The target is the carrier domain of squalestatin tetraketide synthase from Phoma sp.

Target sequence: EAIDVVGRAITAKLATMFLIAAESIIASKSLSEYGVDSLVAVELRNWLAAQLSSDVSVFDVTQSQSLTALATTVATKS

Starting nanobody, numbered sequentially along the chain: QVQLVESGGGLVQAGGSLRLSCAASGSSGRIYAMGWYRQAPGKQRELVAAIQSNGITNYADSVKGRFTLSRDNAKNTVYLQMNSLKPEDTAVYYCNVYARGNYWGQGTQVTVSS

Structures and outcomes here are computed rather than measured, so every effect on binding is a prediction.

## Trial 1: Y98D

Y98D replaces an aromatic ring in CDR3 with a short, acidic side chain. The starting design has no reliable placement on the target, so Tyr98 has no assignable contacts. Of the two sequences, the starting design is the better predicted binder, and it remains the parent sequence. The variant cannot be placed either, leaving no structural explanation.

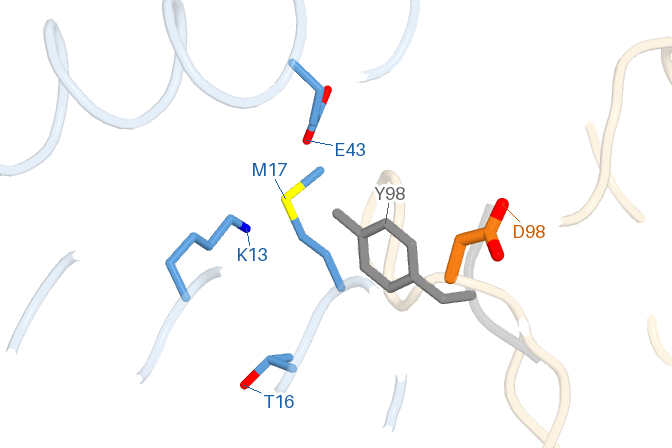
Y98D, with the old side chain gray, the new one orange, and target Lys13, Thr16, Met17 and Glu43 blue. Only one of the repeated predictions is pictured each time, with dashes for its possible hydrogen bonds; the text goes by what most predictions agree on, which may be fewer bonds.

## Trial 2: R30W+Q52R+N96I

R30W+Q52R+N96I changes one residue in each CDR, none with known contacts. The predicted effect is a far tighter hold on the target, and the variant becomes the parent sequence.

The binder now adopts a defined pose. Trp30 rests on target Leu39 and Ile96 on target Leu19. Arg52 lies against target Phe18 and Gly35 and hydrogen bonds to the target backbone at Tyr34 and Gly35. Covering exposed leucines while anchoring to the backbone plausibly explains the gain, though no mutation can be credited alone.

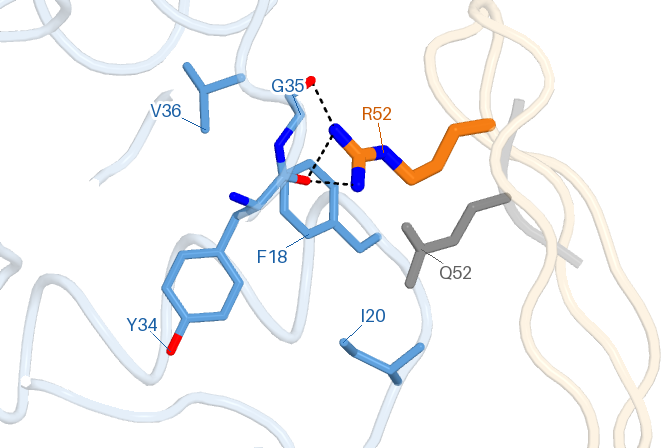
Q52R beside target Phe18, Ile20, Tyr34, Gly35 and Val36.

## Trial 3: Y98R

Y98R replaces a tyrosine that hydrogen bonds to target Lys13 and Glu43 and lies across Thr16, Met17 and Leu19. Predicted binding goes down sharply, and the parent sequence stays. The variant has no dependable pose. Arginine probably cannot replace the ring's packing, and its charge may repel target Lys13.

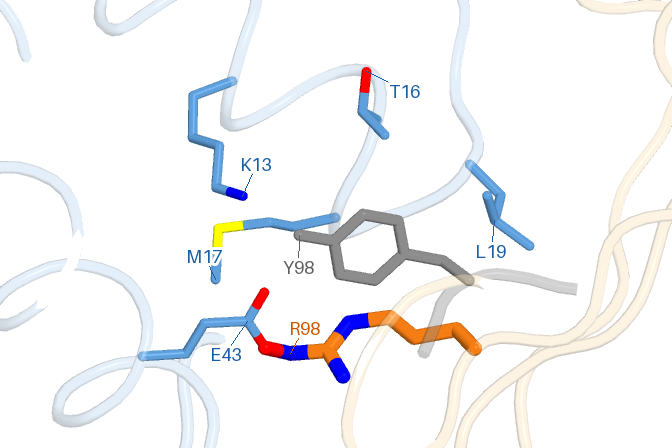
Y98R among target Lys13, Thr16, Met17, Leu19 and Glu43.

## Trial 4: Y32K+N102L

Y32K+N102L alters Tyr32 in CDR1, which sits against target Leu39, Val40 and Glu43, and Asn102 in CDR3, which grazes target Thr16 and Leu19. Neither sequence is clearly the better predicted binder, so the parent sequence is kept.

Lys32 retains the tyrosine's partners and adds a salt bridge to target Glu43, while Leu102 meets target Thr16. Framework Tyr37 loses its hydrogen bond to the backbone of target Leu19, so gains and losses may cancel.

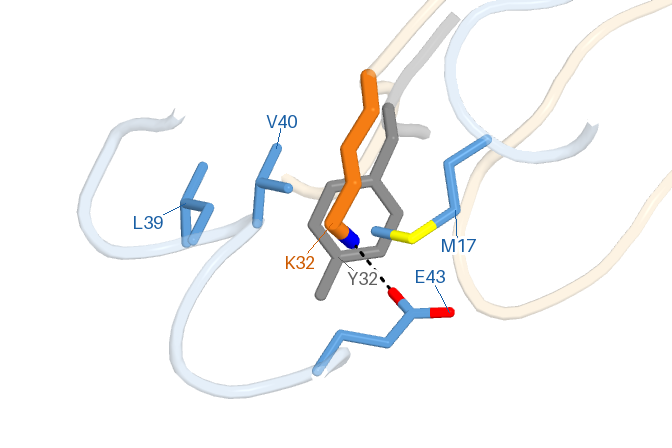
Y32K with target Met17, Leu39, Val40 and Glu43.

## Trial 5: Y32W+A33I+R52Q

Y32W+A33I+R52Q enlarges two CDR1 residues: Tyr32, on target Leu39, Val40 and Glu43, and Ala33, on target Phe18 and Leu19. It also removes Arg52, which bonds to the target backbone. The modeled hold is far looser, and the mutations are dropped. No reliable pose remains. Crowding in CDR1, loss of the arginine's bonds, or both could be responsible.

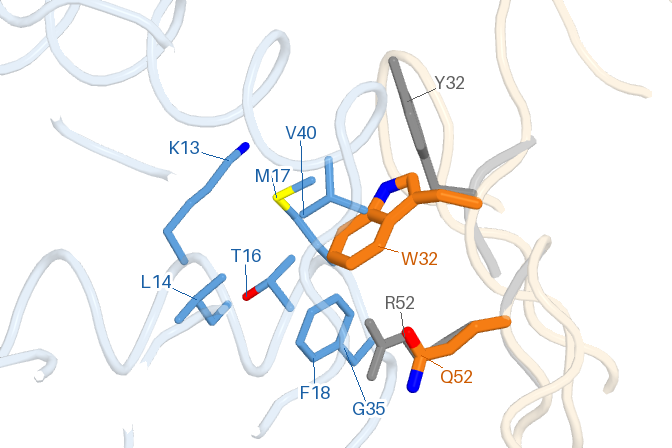
Y32W and R52Q laid onto the parent sequence's pose, with target residues including Met17, Phe18, Gly35 and Val40.

## Trial 6: Y32S+R52G

Y32S+R52G removes the ring that covers target Leu39, Val40 and Glu43, along with the arginine that reaches target Phe18, Tyr34 and Gly35. Expected binding falls steeply, leaving the parent sequence in place. The variant cannot be positioned with confidence, perhaps because serine and glycine are too small to cover either patch.

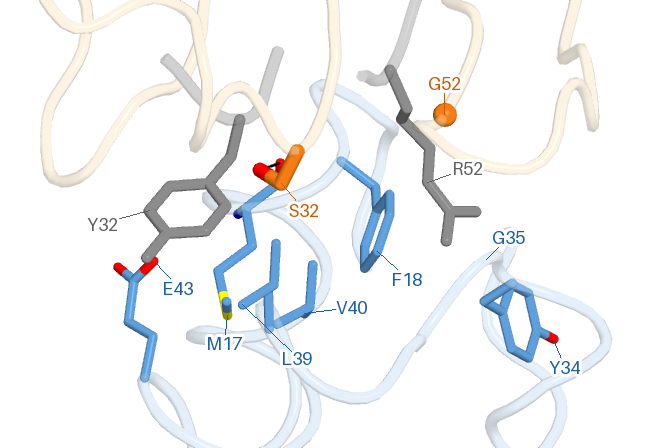
Y32S and R52G near target Phe18, Tyr34, Gly35, Leu39, Val40 and Glu43.

## Trial 7: Y32I

Y32I puts a branched aliphatic side chain where tyrosine meets target Leu39, Val40 and Glu43. Of the two, the better predicted binder is the variant, which becomes the parent sequence.

Ile32 keeps those partners and adds target Met17 and Phe18. As the only mutation, it accounts for the gain. Its compact shape seems to fit this largely nonpolar patch better than a long, flat ring.

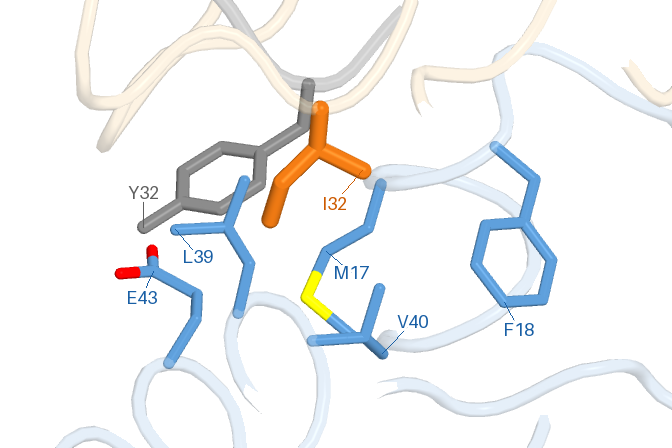
Y32I among target Met17, Phe18, Leu39, Val40 and Glu43.

## Trial 8: A33M+S53V+N102S

A33M+S53V+N102S changes Ala33, which rests on target Phe18 and Leu19, and two peripheral residues: Ser53 in CDR2, near target Asp37 and Leu39, and Asn102, near target Thr16 and Leu19. The predicted hold is much looser, and the parent sequence stands.

Met33 and Val53 keep their predecessors' partners, while Ser102 only brushes target Thr16. Framework Leu47 gains contact with target Leu19, but Ile32 loses target Met17 and Leu39. The larger methionine may shift the binder and unseat its neighbor, although its effect is not isolated.

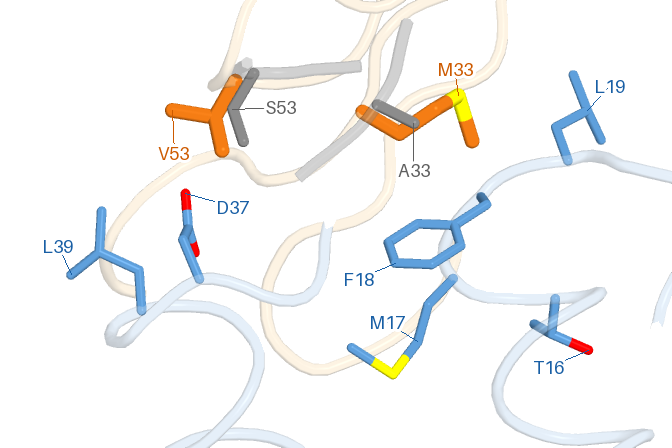
A33M and S53V with target Thr16, Met17, Phe18, Leu19, Asp37 and Leu39.

## Trial 9: N58T+Y98Q

N58T+Y98Q replaces Asn58 in CDR2, which contacts target Ile20, and Tyr98, which bonds to target Lys13 and Glu43 while covering Thr16 and Met17. Computed binding goes far down, and neither mutation is kept. The pose becomes uncertain. Glutamine can hydrogen bond but has no ring, a likely problem given the other substitutions at 98, though Thr58 may contribute.

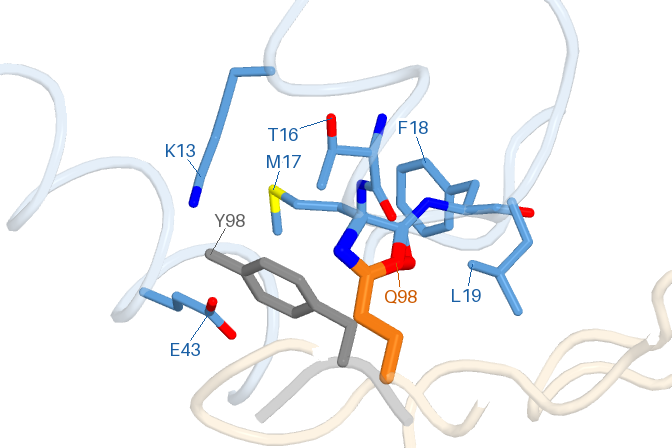
Y98Q beside target Lys13, Thr16, Met17, Phe18, Leu19 and Glu43.

## Trial 10: A33V+R52Q+I96N

A33V+R52Q+I96N enlarges Ala33, on target Phe18 and Leu19, and reverts two residues: Arg52, on target Phe18 and the Tyr34–Gly35 backbone, and Ile96, on target Leu19. The parent sequence is by far the better predicted binder and is retained. The variant has no settled placement, possibly because all three mutations disturb packing around the same hydrophobic pair.

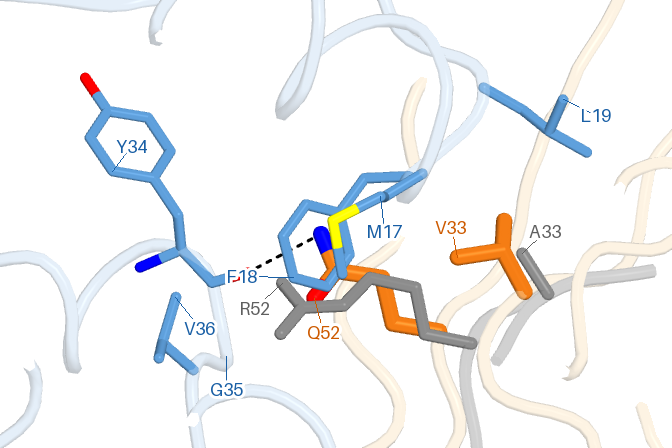
R52Q and A33V near target Met17, Phe18, Leu19, Tyr34 and Gly35.

## Trial 11: G35H+N102D

G35H+N102D changes the binder's Gly35 in CDR1, which just reaches target Leu19, and Asn102, which skims target Thr16 and Leu19. The modeled hold loosens greatly, so the parent sequence carries on. New contacts cannot be assigned reliably. Histidine may fill space that target Leu19 needs, and aspartate may be poorly suited to a nonpolar neighbor.

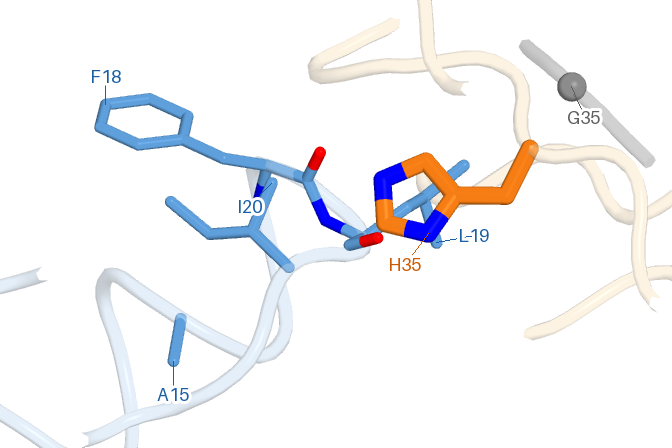
G35H laid onto the parent sequence's pose, with target Ala15, Phe18, Leu19 and Ile20.

## Trial 12: G35A+R52Y

G35A+R52Y adds a methyl group at binder Gly35, close to target Leu19, and replaces the arginine that contacts target Phe18 and bonds to the Tyr34–Gly35 backbone. Predicted binding drops a long way, and the variant is set aside. It lacks a trustworthy pose. Tyrosine probably cannot reproduce arginine's hydrogen bonds, and even alanine might crowd target Leu19.

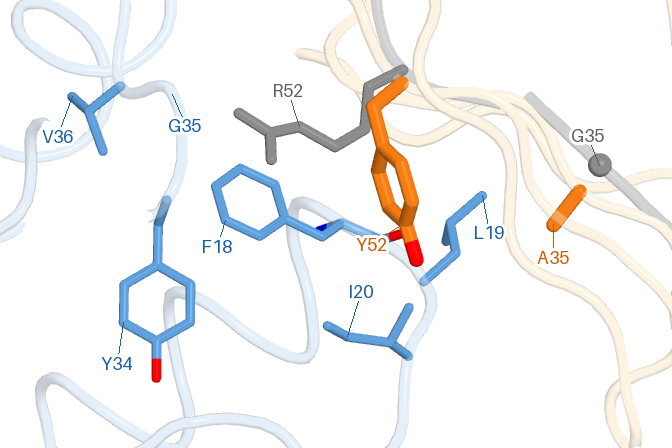
R52Y and G35A laid onto the parent sequence's pose, near target Phe18, Leu19, Tyr34 and Gly35.

## Trial 13: A50G+R52I

A50G+R52I alters two CDR2 residues: Ala50, against target Leu19, and Arg52, on target Phe18 and the Tyr34–Gly35 backbone. Of the two sequences, the parent sequence is predicted to bind much better, and it stays.

Ile52 still contacts target Phe18 but makes no backbone bonds. Gly50 hardly reaches target Leu19, which binder Leu47 now contacts. This suggests that packing alone is insufficient at 52, although the lost methyl at 50 may matter too.

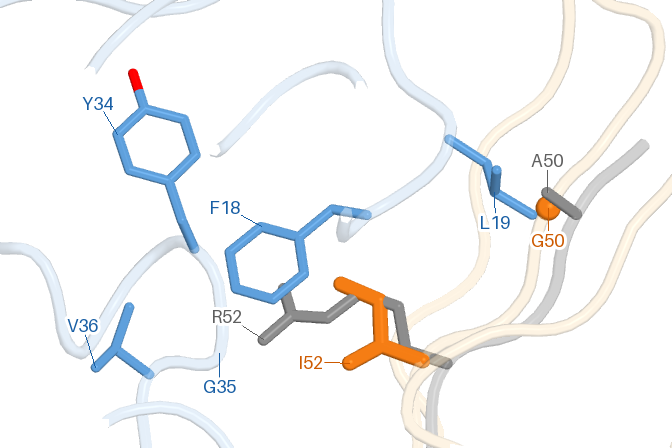
R52I and A50G with target Phe18, Leu19, Tyr34, Gly35 and Val36.

## Trial 14: G35L+S53N+I96E

G35L+S53N+I96E changes binder Gly35 and Ile96, which respectively graze and press against target Leu19, and Ser53, in light contact with target Asp37 and Leu39. The expected hold is far looser, and nothing is carried forward. No clear pose emerges. Placing both bulk and a negative charge beside target Leu19 is a plausible cause.

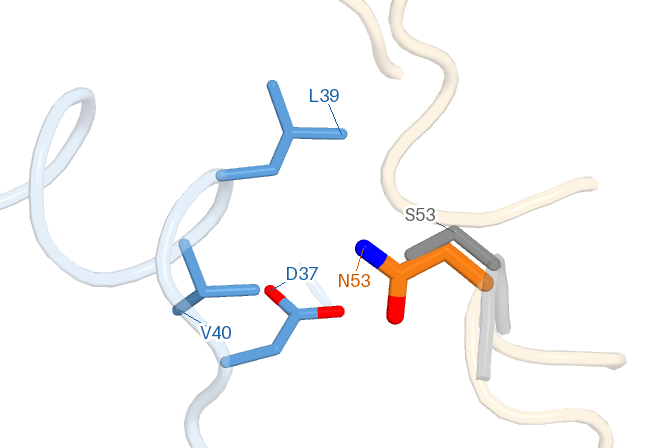
S53N laid onto the parent sequence's pose, beside target Asp37, Leu39 and Val40.

## Trial 15: N54H+N102K

N54H+N102K replaces Asn54 in CDR2, which hydrogen bonds to the backbone of target Gly35, and Asn102, at the edge of target Thr16 and Leu19. Predicted binding goes up, and the variant becomes the parent sequence.

His54 has no consistent target contact, but binder Ser53 takes over the bond to target Gly35. Lys102 lies against target Leu19, probably using the nonpolar stretch of its side chain. Added packing with the backbone bond replaced may explain the gain, but neither mutation is tested alone.

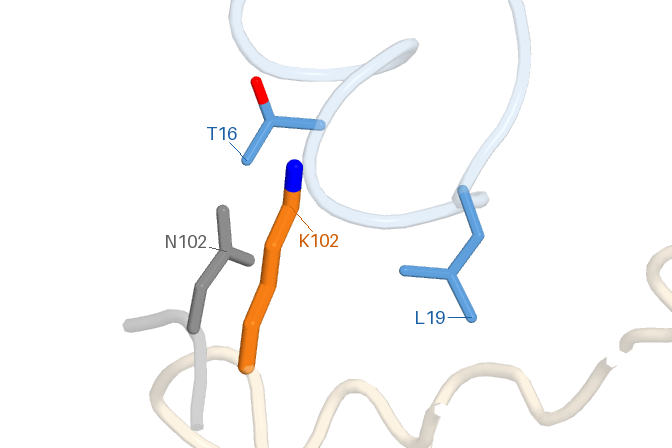
N102K beside target Thr16 and Leu19.

## Trial 16: A33V+R52Q

A33V+R52Q changes Ala33, on target Phe18 and Leu19, and Arg52, which contacts target Phe18 and bonds to the backbone of Tyr34. The better predicted binder, by a wide margin, is the parent sequence, which is kept. The pose becomes unreliable even with Ile96 present. Valine may be too bulky, glutamine too short, or both.

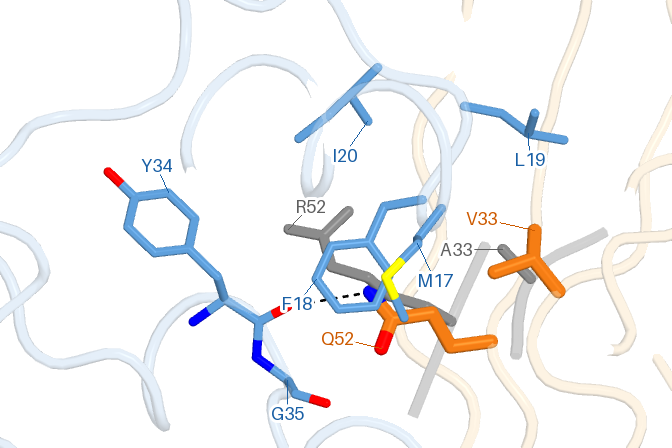
R52Q and A33V among target Met17, Phe18, Leu19, Ile20, Tyr34 and Gly35.

## The resulting design and what the target wants

The best design overall carries R30W+Y32I+Q52R+N54H+N96I+N102K. It has a confidently modeled interface and is predicted to bind far better than the start.

Final sequence: QVQLVESGGGLVQAGGSLRLSCAASGSSGWIIAMGWYRQAPGKQRELVAAIRSHGITNYADSVKGRFTLSRDNAKNTVYLQMNSLKPEDTAVYYCIVYARGKYWGQGTQVTVSS

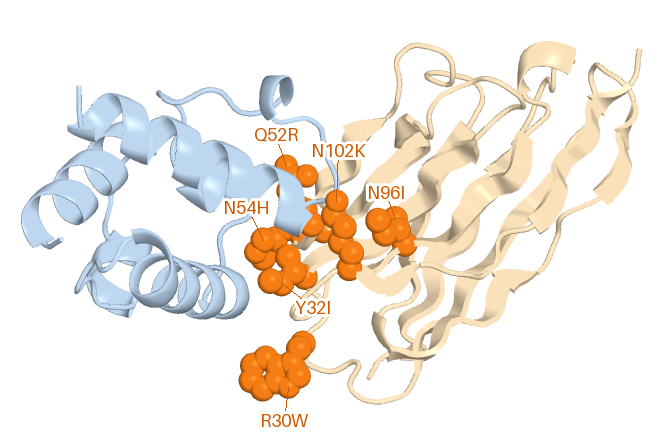
The whole final complex, with the target pale blue, the binder pale orange and side chains that differ from the start as orange spheres.

The predictions favor nonpolar cover for target Met17, Phe18, Leu19, Leu39 and Val40. Isoleucine is preferred to tyrosine at binder position 32, with Trp30 alongside on target Leu39. Ala33, Ala50, Ile96 and Lys102 surround target Leu19, while Leu47 and Asn58 meet target Ile20 and Ile56 meets target Tyr34.

They also favor hydrogen bonds around that patch. Tyr98 combines ring packing with bonds to target Lys13 and Glu43. Arg52 supplies a long donor that reaches the backbone of target Tyr34, and Ser53 and Tyr37 bond to the target backbone at Gly35 and Leu19, respectively.

The clearest change to avoid is replacing Tyr98 with a charged or nonaromatic polar residue. The predictions also disfavor losing Arg52, enlarging binder Ala33 or Gly35, and making position 96 polar, although that evidence comes only from combined mutations.